The target is a TIGR02444 family protein from Alteromonadaceae.

Target sequence: MTSAPELTPALFWQHSLAVYAKPGVASACLTLQDDYQVNVNLLLFYQWCYCNQVRVRPSLNNALNTVISQTDAAIQAHREVRRKAKGTSNYEQLKQDELSLEAAQQAALVEAYHHRLPEPEGEREIEQLGIESLYHWLALPTTTETTTLINTVLKA

Starting binder sequence: MSIEELERELESLFEEIERLIREQLKSGLAKEVNIKYYFKLLKRMKSLREETREDREKMSPEDFKKDLEEYIEKARRQLERVKMTIREEREAAQ

All structures and outcomes here were computed by a predictive model, not measured.

The first trial made the binder substitutions Arg77Tyr + Gln78Asn in helix 3. Arg77 had formed a salt bridge with the target's Asp35, and Gln78 had hydrogen-bonded to that aspartate's backbone. Predicted affinity fell sharply, and the starting design was kept. The model could not place the variant reliably; removing a positive charge beside the aspartate was a plausible cause.

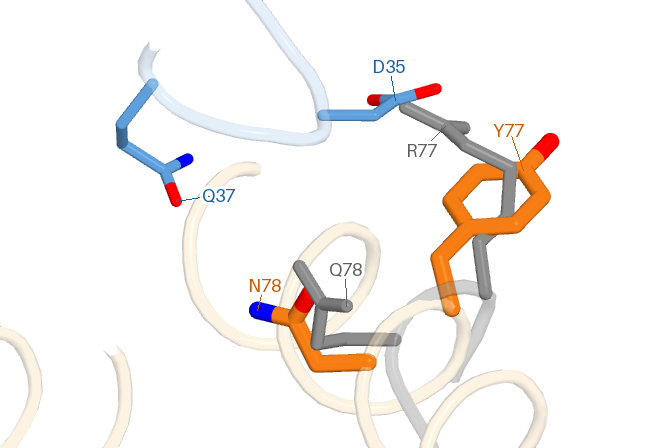
Arg77Tyr + Gln78Asn near the target's Asp35 and Gln37, with old side chains gray, new ones orange and target residues blue. The close-ups each come from a single predicted structure, whose polar contacts are dashed; only those that persist from model to model count as bonds in the text.

Next came Lys31Gln + Arg77Asn. Lys31, in a binder loop, had grazed the target's Thr142, while Arg77 paired with the target's Asp35. The variant's modelled hold was weaker, and it was dropped. Gln31 gained a hydrogen bond to Thr142, but Asn77 made no lasting contact. Both neutral replacements of Arg77 had accompanied losses, suggesting that its salt bridge mattered.

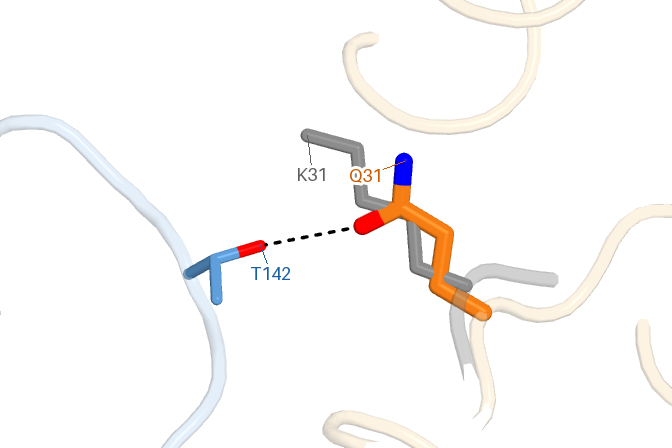
Lys31Gln beside the target's Thr142.

Lys36Leu + Asp67Glu altered helices 2 and 3. Lys36 had rested against the target's His136 and Ala139, bonding to the histidine's backbone, and Asp67 had paired with the target's Arg83. Binding was expected to be on par with the starting design, which stayed. Leu36 preserved the packing without the hydrogen bond, so a long nonpolar surface may have sufficed. Glu67 kept the salt bridge but approached the target's like-charged Glu80.

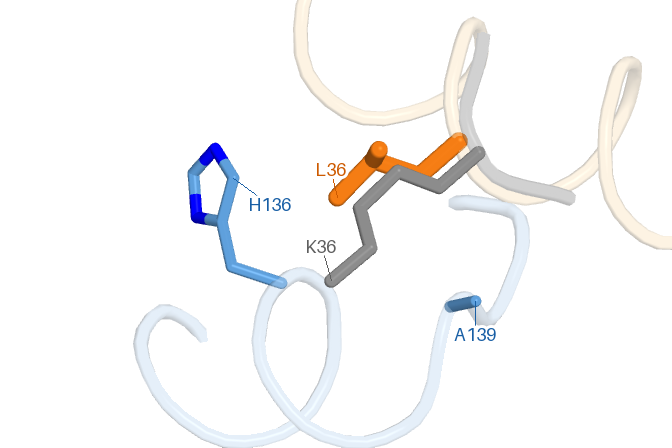
Lys36Leu beside the target's His136 and Ala139.

In Glu15Arg + Gln78Asn, binder Glu15 in helix 1 had no regular target contact, while Gln78 had bonded to the backbone of the target's Asp35. Predicted affinity stayed put, and neither substitution was kept. Arg15 remained uninvolved, and the shorter Asn78 only brushed Asp35. That hydrogen bond seemed dispensable, pointing to Arg77Tyr as the likelier problem in the first trial.

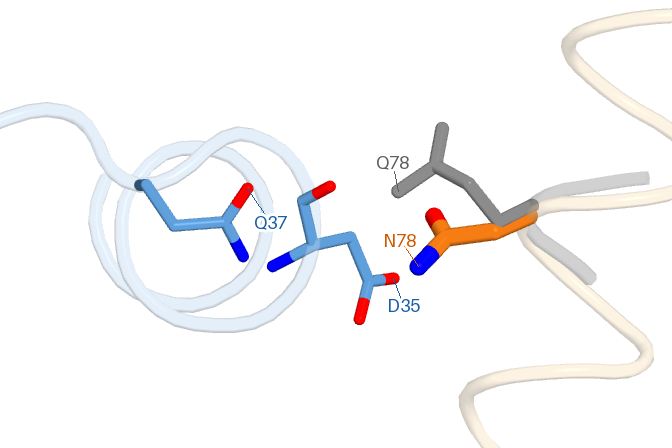
Gln78Asn near the target's Asp35 and Gln37.

Val33His + Tyr37Phe both lay in helix 2. Val33 had touched the target's Tyr135, His136 and Thr142, and Tyr37 had lain against the target's Tyr36, Leu140 and Pro141. The computed hold weakened, so the pair was discarded. His33 kept the same neighbors, but Phe37 lost Leu140. Binder Asn34 also lost its bond to the Thr142 side chain, and binder Glu88 left the target's Thr143. A looser fit along this target loop might explain the result.

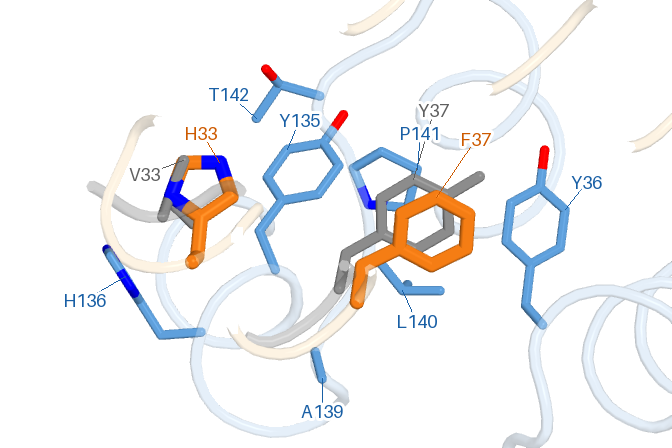
Val33His + Tyr37Phe among the target's Tyr36, Tyr135, His136 and Ala139 through Thr142.

The following trial tested Lys40Arg + Glu88Leu. Lys40, in helix 2, had hydrogen-bonded to the backbone of the target's Tyr36 and Leu138 while touching its Gln37 and Ala139. Glu88, in helix 3, had leaned on the target's Thr143. The variant was predicted to bind far more weakly and was set aside. No dependable complex emerged. Arginine's broad tip may have fitted poorly among the backbone oxygens, though Leu88 could also have contributed.

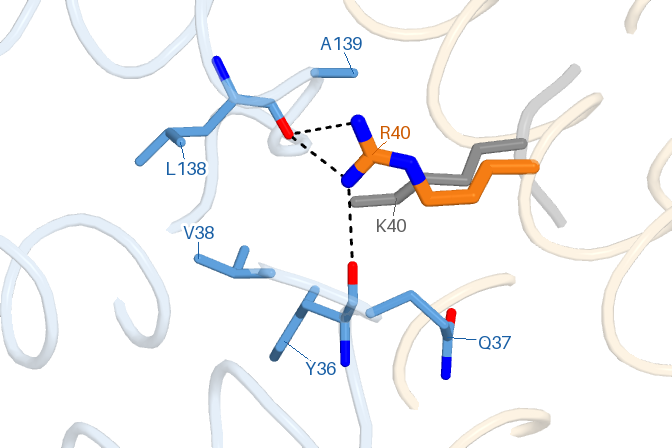
Lys40Arg near the target's Tyr36, Gln37, Val38, Leu138 and Ala139.

Gln78Lys + Arg81Phe returned to helix 3. Gln78 had bonded to the backbone of the target's Asp35. Arg81 had formed salt bridges with the target's Asp35 and Glu145, bonded to its Tyr36, and lain against Asp35 and Tyr36. Expected affinity dropped steeply, and the pair was rejected. The binding arrangement became uncertain, plausibly because phenylalanine could supply neither the charge nor the hydrogen bond.

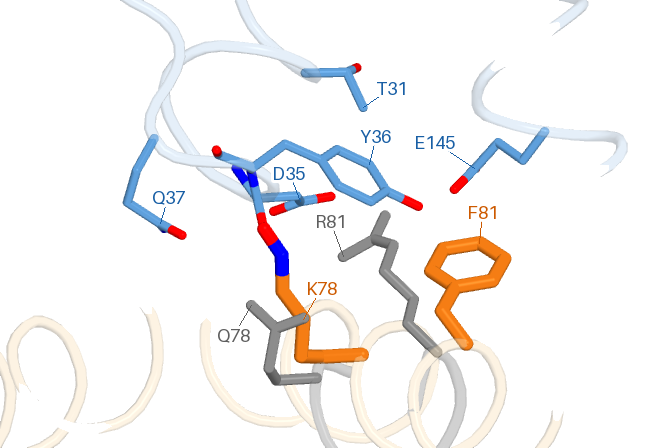
Gln78Lys + Arg81Phe near the target's Thr31, Asp35, Tyr36, Gln37 and Glu145.

Tyr37Arg + Arg81Ser replaced the binder's ring against the target's Tyr36, Leu140 and Pro141, along with the arginine linking the target's Asp35 and Glu145. The modelled hold was much weaker, leaving the starting design in place. Again the model found no trustworthy placement. Putting charge on a nonpolar patch and removing it from an acidic one could each have been costly.

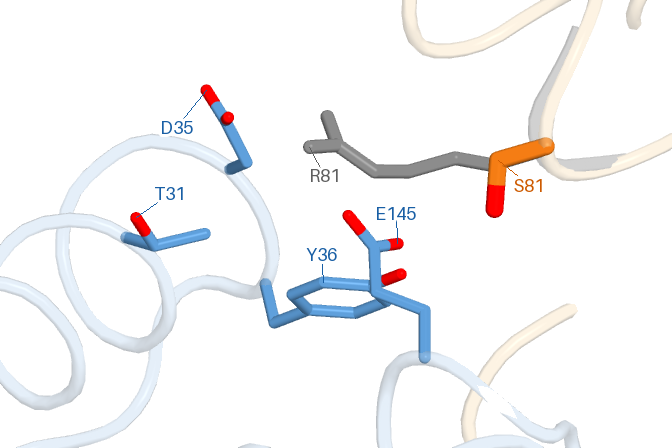
Arg81Ser, with the variant laid onto the earlier design's pose, near the target's Thr31, Asp35, Tyr36 and Glu145.

Tyr37Trp + Lys58Glu changed two helix 2 residues. Tyr37 had covered the target's Tyr36, Leu140 and Pro141, whereas Lys58 had no consistent partner. Predicted binding was stronger, and this became the best design so far. Trp37 met the same patch with a larger ring, and Glu58 formed a salt bridge with the target's Lys84. Binder Asp55 also paired with the target's Arg83, although the Asn34 and Glu88 contacts lost with Val33His + Tyr37Phe disappeared here too. Broader packing, better charge matching or both could have helped.

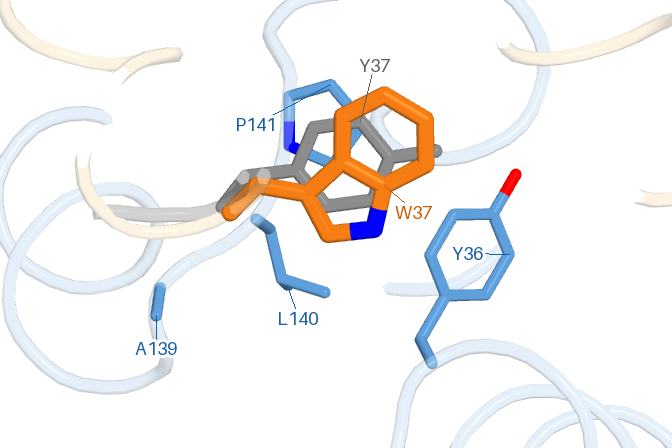
Tyr37Trp beside the target's Tyr36, Ala139, Leu140 and Pro141.

On that background came Glu51Ile + Thr85Val. Glu51, in helix 2, had made no persistent contact, and Thr85, in helix 3, had skimmed the target's Pro141 and Thr143. Computed affinity rose, and both were carried forward. Ile51 settled against the target's Glu80, Val85 still touched its neighbors only lightly, and binder Met84 reached Thr143. Removing an acid near Glu80 may have eased repulsion, while valine may have suited the proline better.

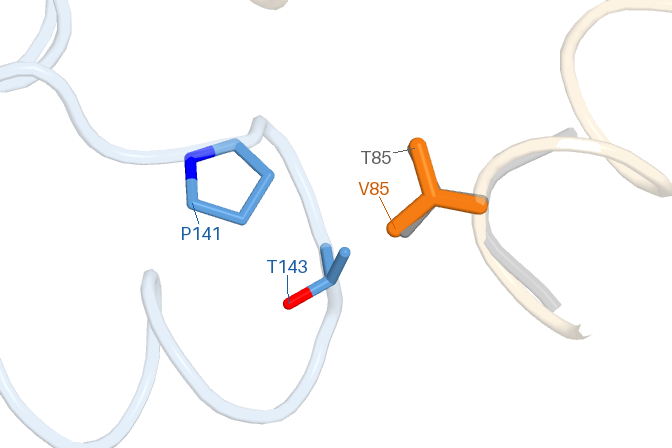
Thr85Val beside the target's Pro141 and Thr143.

Leu41Val + Ile51Ala shortened two side chains in helix 2. Leu41 had just reached the target's Gln37, and Ile51 had rested on the target's Glu80. The predicted hold was essentially unchanged, and the best design so far stood. Neither smaller residue kept its contact, so isoleucine's packing was probably not essential. Alanine, like isoleucine, brought no negative charge to that spot.

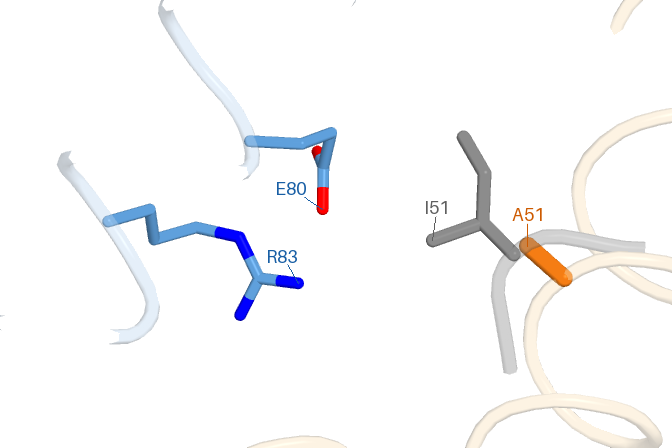
Ile51Ala near the target's Glu80 and Arg83.

Next was Lys36Asn + Lys40Arg. Lys36 had touched the target's His136 and Ala139 and bonded to the histidine. Lys40 had bonded to the backbone of the target's Tyr36, Leu138 and Ala139. Modelled binding was far weaker than for the best design so far, and the pair was abandoned. Asn36 scarcely reached its neighbors. Arg40 kept the backbone bonds and added the target's Gln37, but stopped packing against Ala139, while binder Trp37 lost the target's Leu140. Lost packing was a possible cause, though the contacts did not fully explain so large a drop.

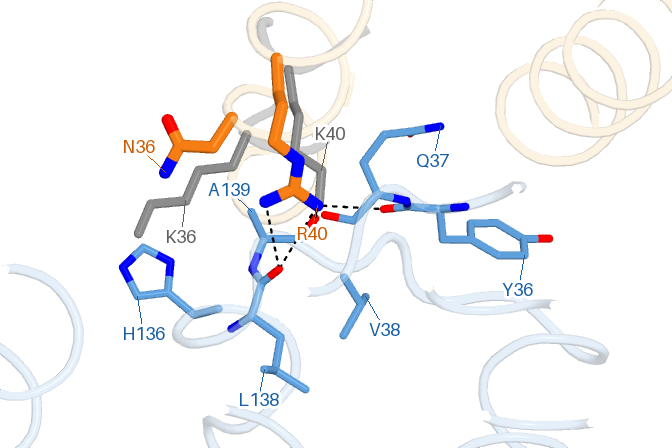
Lys36Asn + Lys40Arg near the target's Tyr36, Gln37, Val38, His136, Leu138 and Ala139.

Lys74Leu + Gln78Trp fell one turn apart on helix 3. Lys74 had lacked a regular partner, and Gln78 had bonded to the backbone of the target's Asp35. Expected affinity increased, giving a new best design so far. Leu74 lay against the target's Asp34, while Trp78 covered Asp35 and bonded to the Asp34 backbone. Binder Trp37 and Lys40 gained bonds to the target's Gln37, though some contacts elsewhere faded. The added nonpolar surface probably fitted this stretch more snugly, but neither substitution was tested alone.

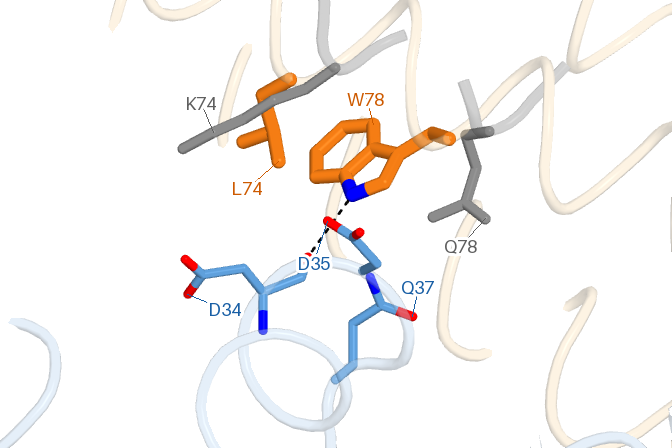
Lys74Leu + Gln78Trp beside the target's Asp34, Asp35 and Gln37.

In Arg44Lys + Tyr71Phe, Arg44 of helix 2 had touched the target's Gln37, and Tyr71 of helix 3 had hydrogen-bonded to the target's Arg83. The computed hold stayed about the same, and the pair was not adopted. Lys44 maintained the contact, whereas Phe71, lacking the hydroxyl, only grazed Arg83. That bond apparently contributed little.

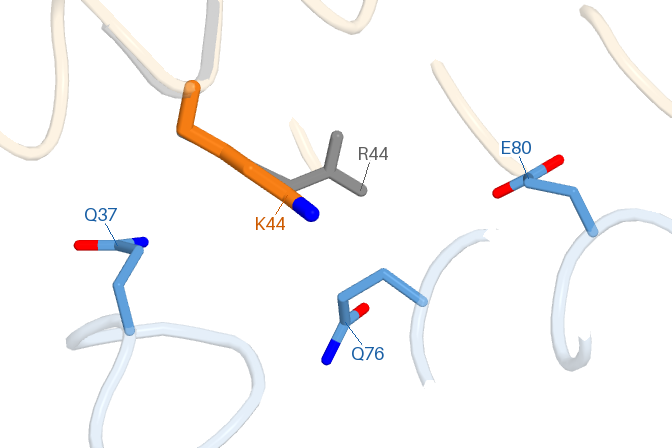
Arg44Lys near the target's Gln37, Gln76 and Glu80.

Val33Ala + Val85Tyr exchanged the binder valines that now sat against the target's Tyr135 and against its Pro141 and Thr143, respectively. Predicted binding was much weaker than for the best design so far, which was retained. The model gave no reliable complex. Alanine may have left a gap, or tyrosine may have crowded a site that had accepted threonine and valine.

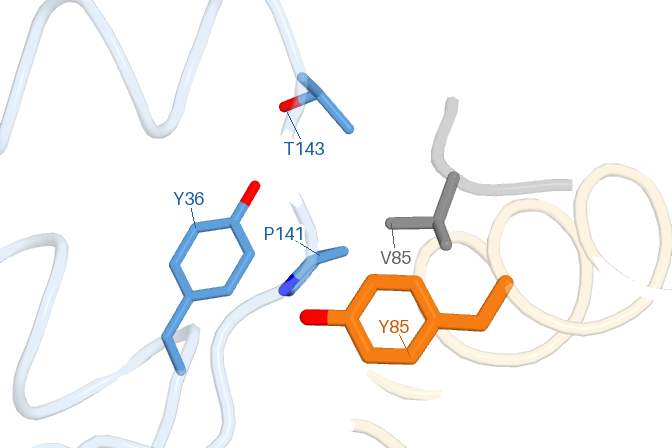
Val85Tyr near the target's Tyr36, Pro141 and Thr143.

Lys36Ala + Trp37Leu altered adjacent binder residues. Lys36 had bonded to the target's His136 and touched its Ala139. Trp37 had covered the target's Tyr36 and Pro141 and bonded to its Gln37. Modelled affinity plunged, and neither substitution was kept. No convincing placement remained, perhaps because both smaller side chains gave up contact surface.

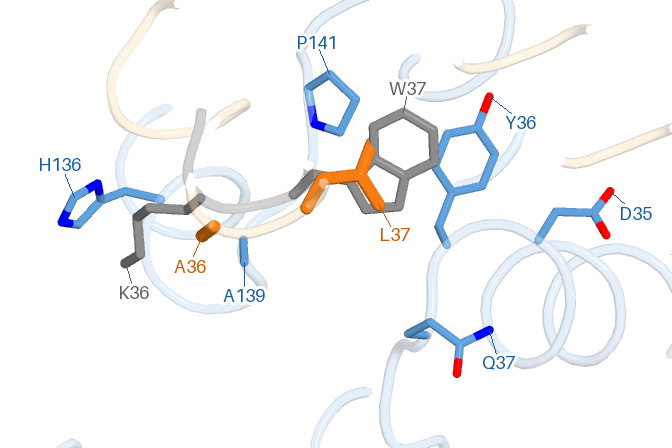
Lys36Ala + Trp37Leu near the target's Asp35, Tyr36, Gln37, His136, Ala139 and Pro141.

Val33Thr + Lys40Asn replaced the binder valine against the target's Tyr135 and the lysine bonded to the backbone of the target's Tyr36, Gln37, Leu138 and Ala139. The expected hold was weaker, and the variant was dropped. Thr33 left Tyr135 and only brushed the target's Leu140 and Thr142. Asn40 made just a glancing contact with Ala139, presumably too short to reach the backbone oxygens.

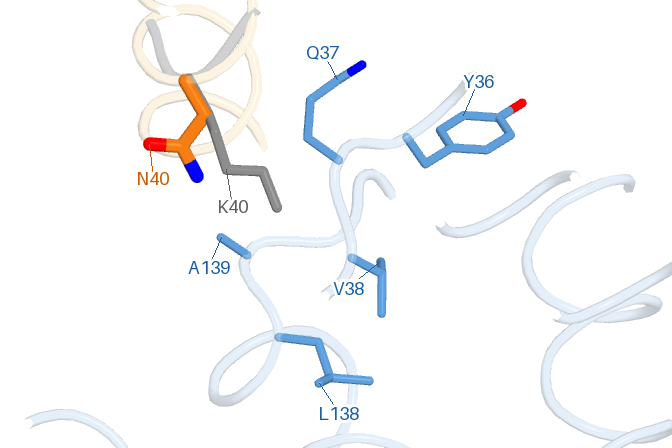
Lys40Asn near the target's Tyr36, Gln37, Val38, Leu138 and Ala139.

The best design overall carried Tyr37Trp + Glu51Ile + Lys58Glu + Lys74Leu + Gln78Trp + Thr85Val. It was predicted to bind far more strongly than the starting design, with a confidently modelled interface.

Final binder sequence: MSIEELERELESLFEEIERLIREQLKSGLAKEVNIKWYFKLLKRMKSLREITREDREEMSPEDFKKDLEEYIELARRWLERVKMVIREEREAAQ

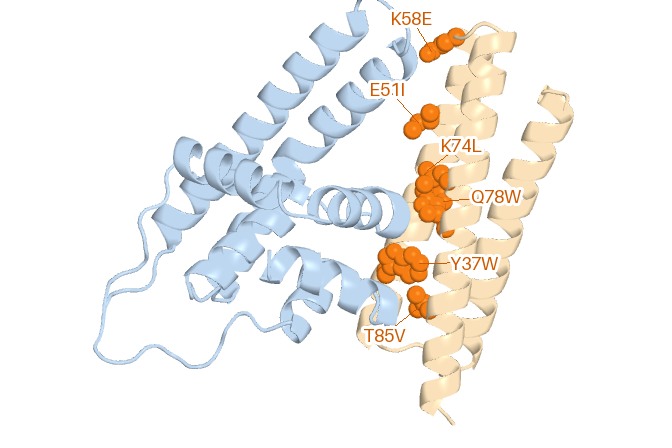
The final complex, with the target pale blue, the binder pale orange and side chains that differ from the start shown as orange spheres.

Although substitutions always came in pairs, the predictions favored a consistent pattern on binder helices 2 and 3. Position 37 suited a large aromatic ring, best of all tryptophan, against the target's Tyr36 and Pro141. Lys40 served the nearby target backbone, and a long side chain at 36 met the target's His136 and Ala139. Arg77 and Arg81 matched the target's acidic Asp35 and Glu145, with Leu74 and Trp78 covering its Asp34 and Asp35. Valine fitted at 33 and 85, beside the target's Tyr135 and Pro141, respectively. Acidic residues at binder positions 55, 58 and 67 complemented the target's Arg83 and Lys84, while an uncharged residue at 51 suited its Glu80. The predictions argued against neutralizing Arg77 or Arg81, replacing Lys40 even with arginine, putting a short side chain at 36, giving up the ring at 37, or adding bulk at 85.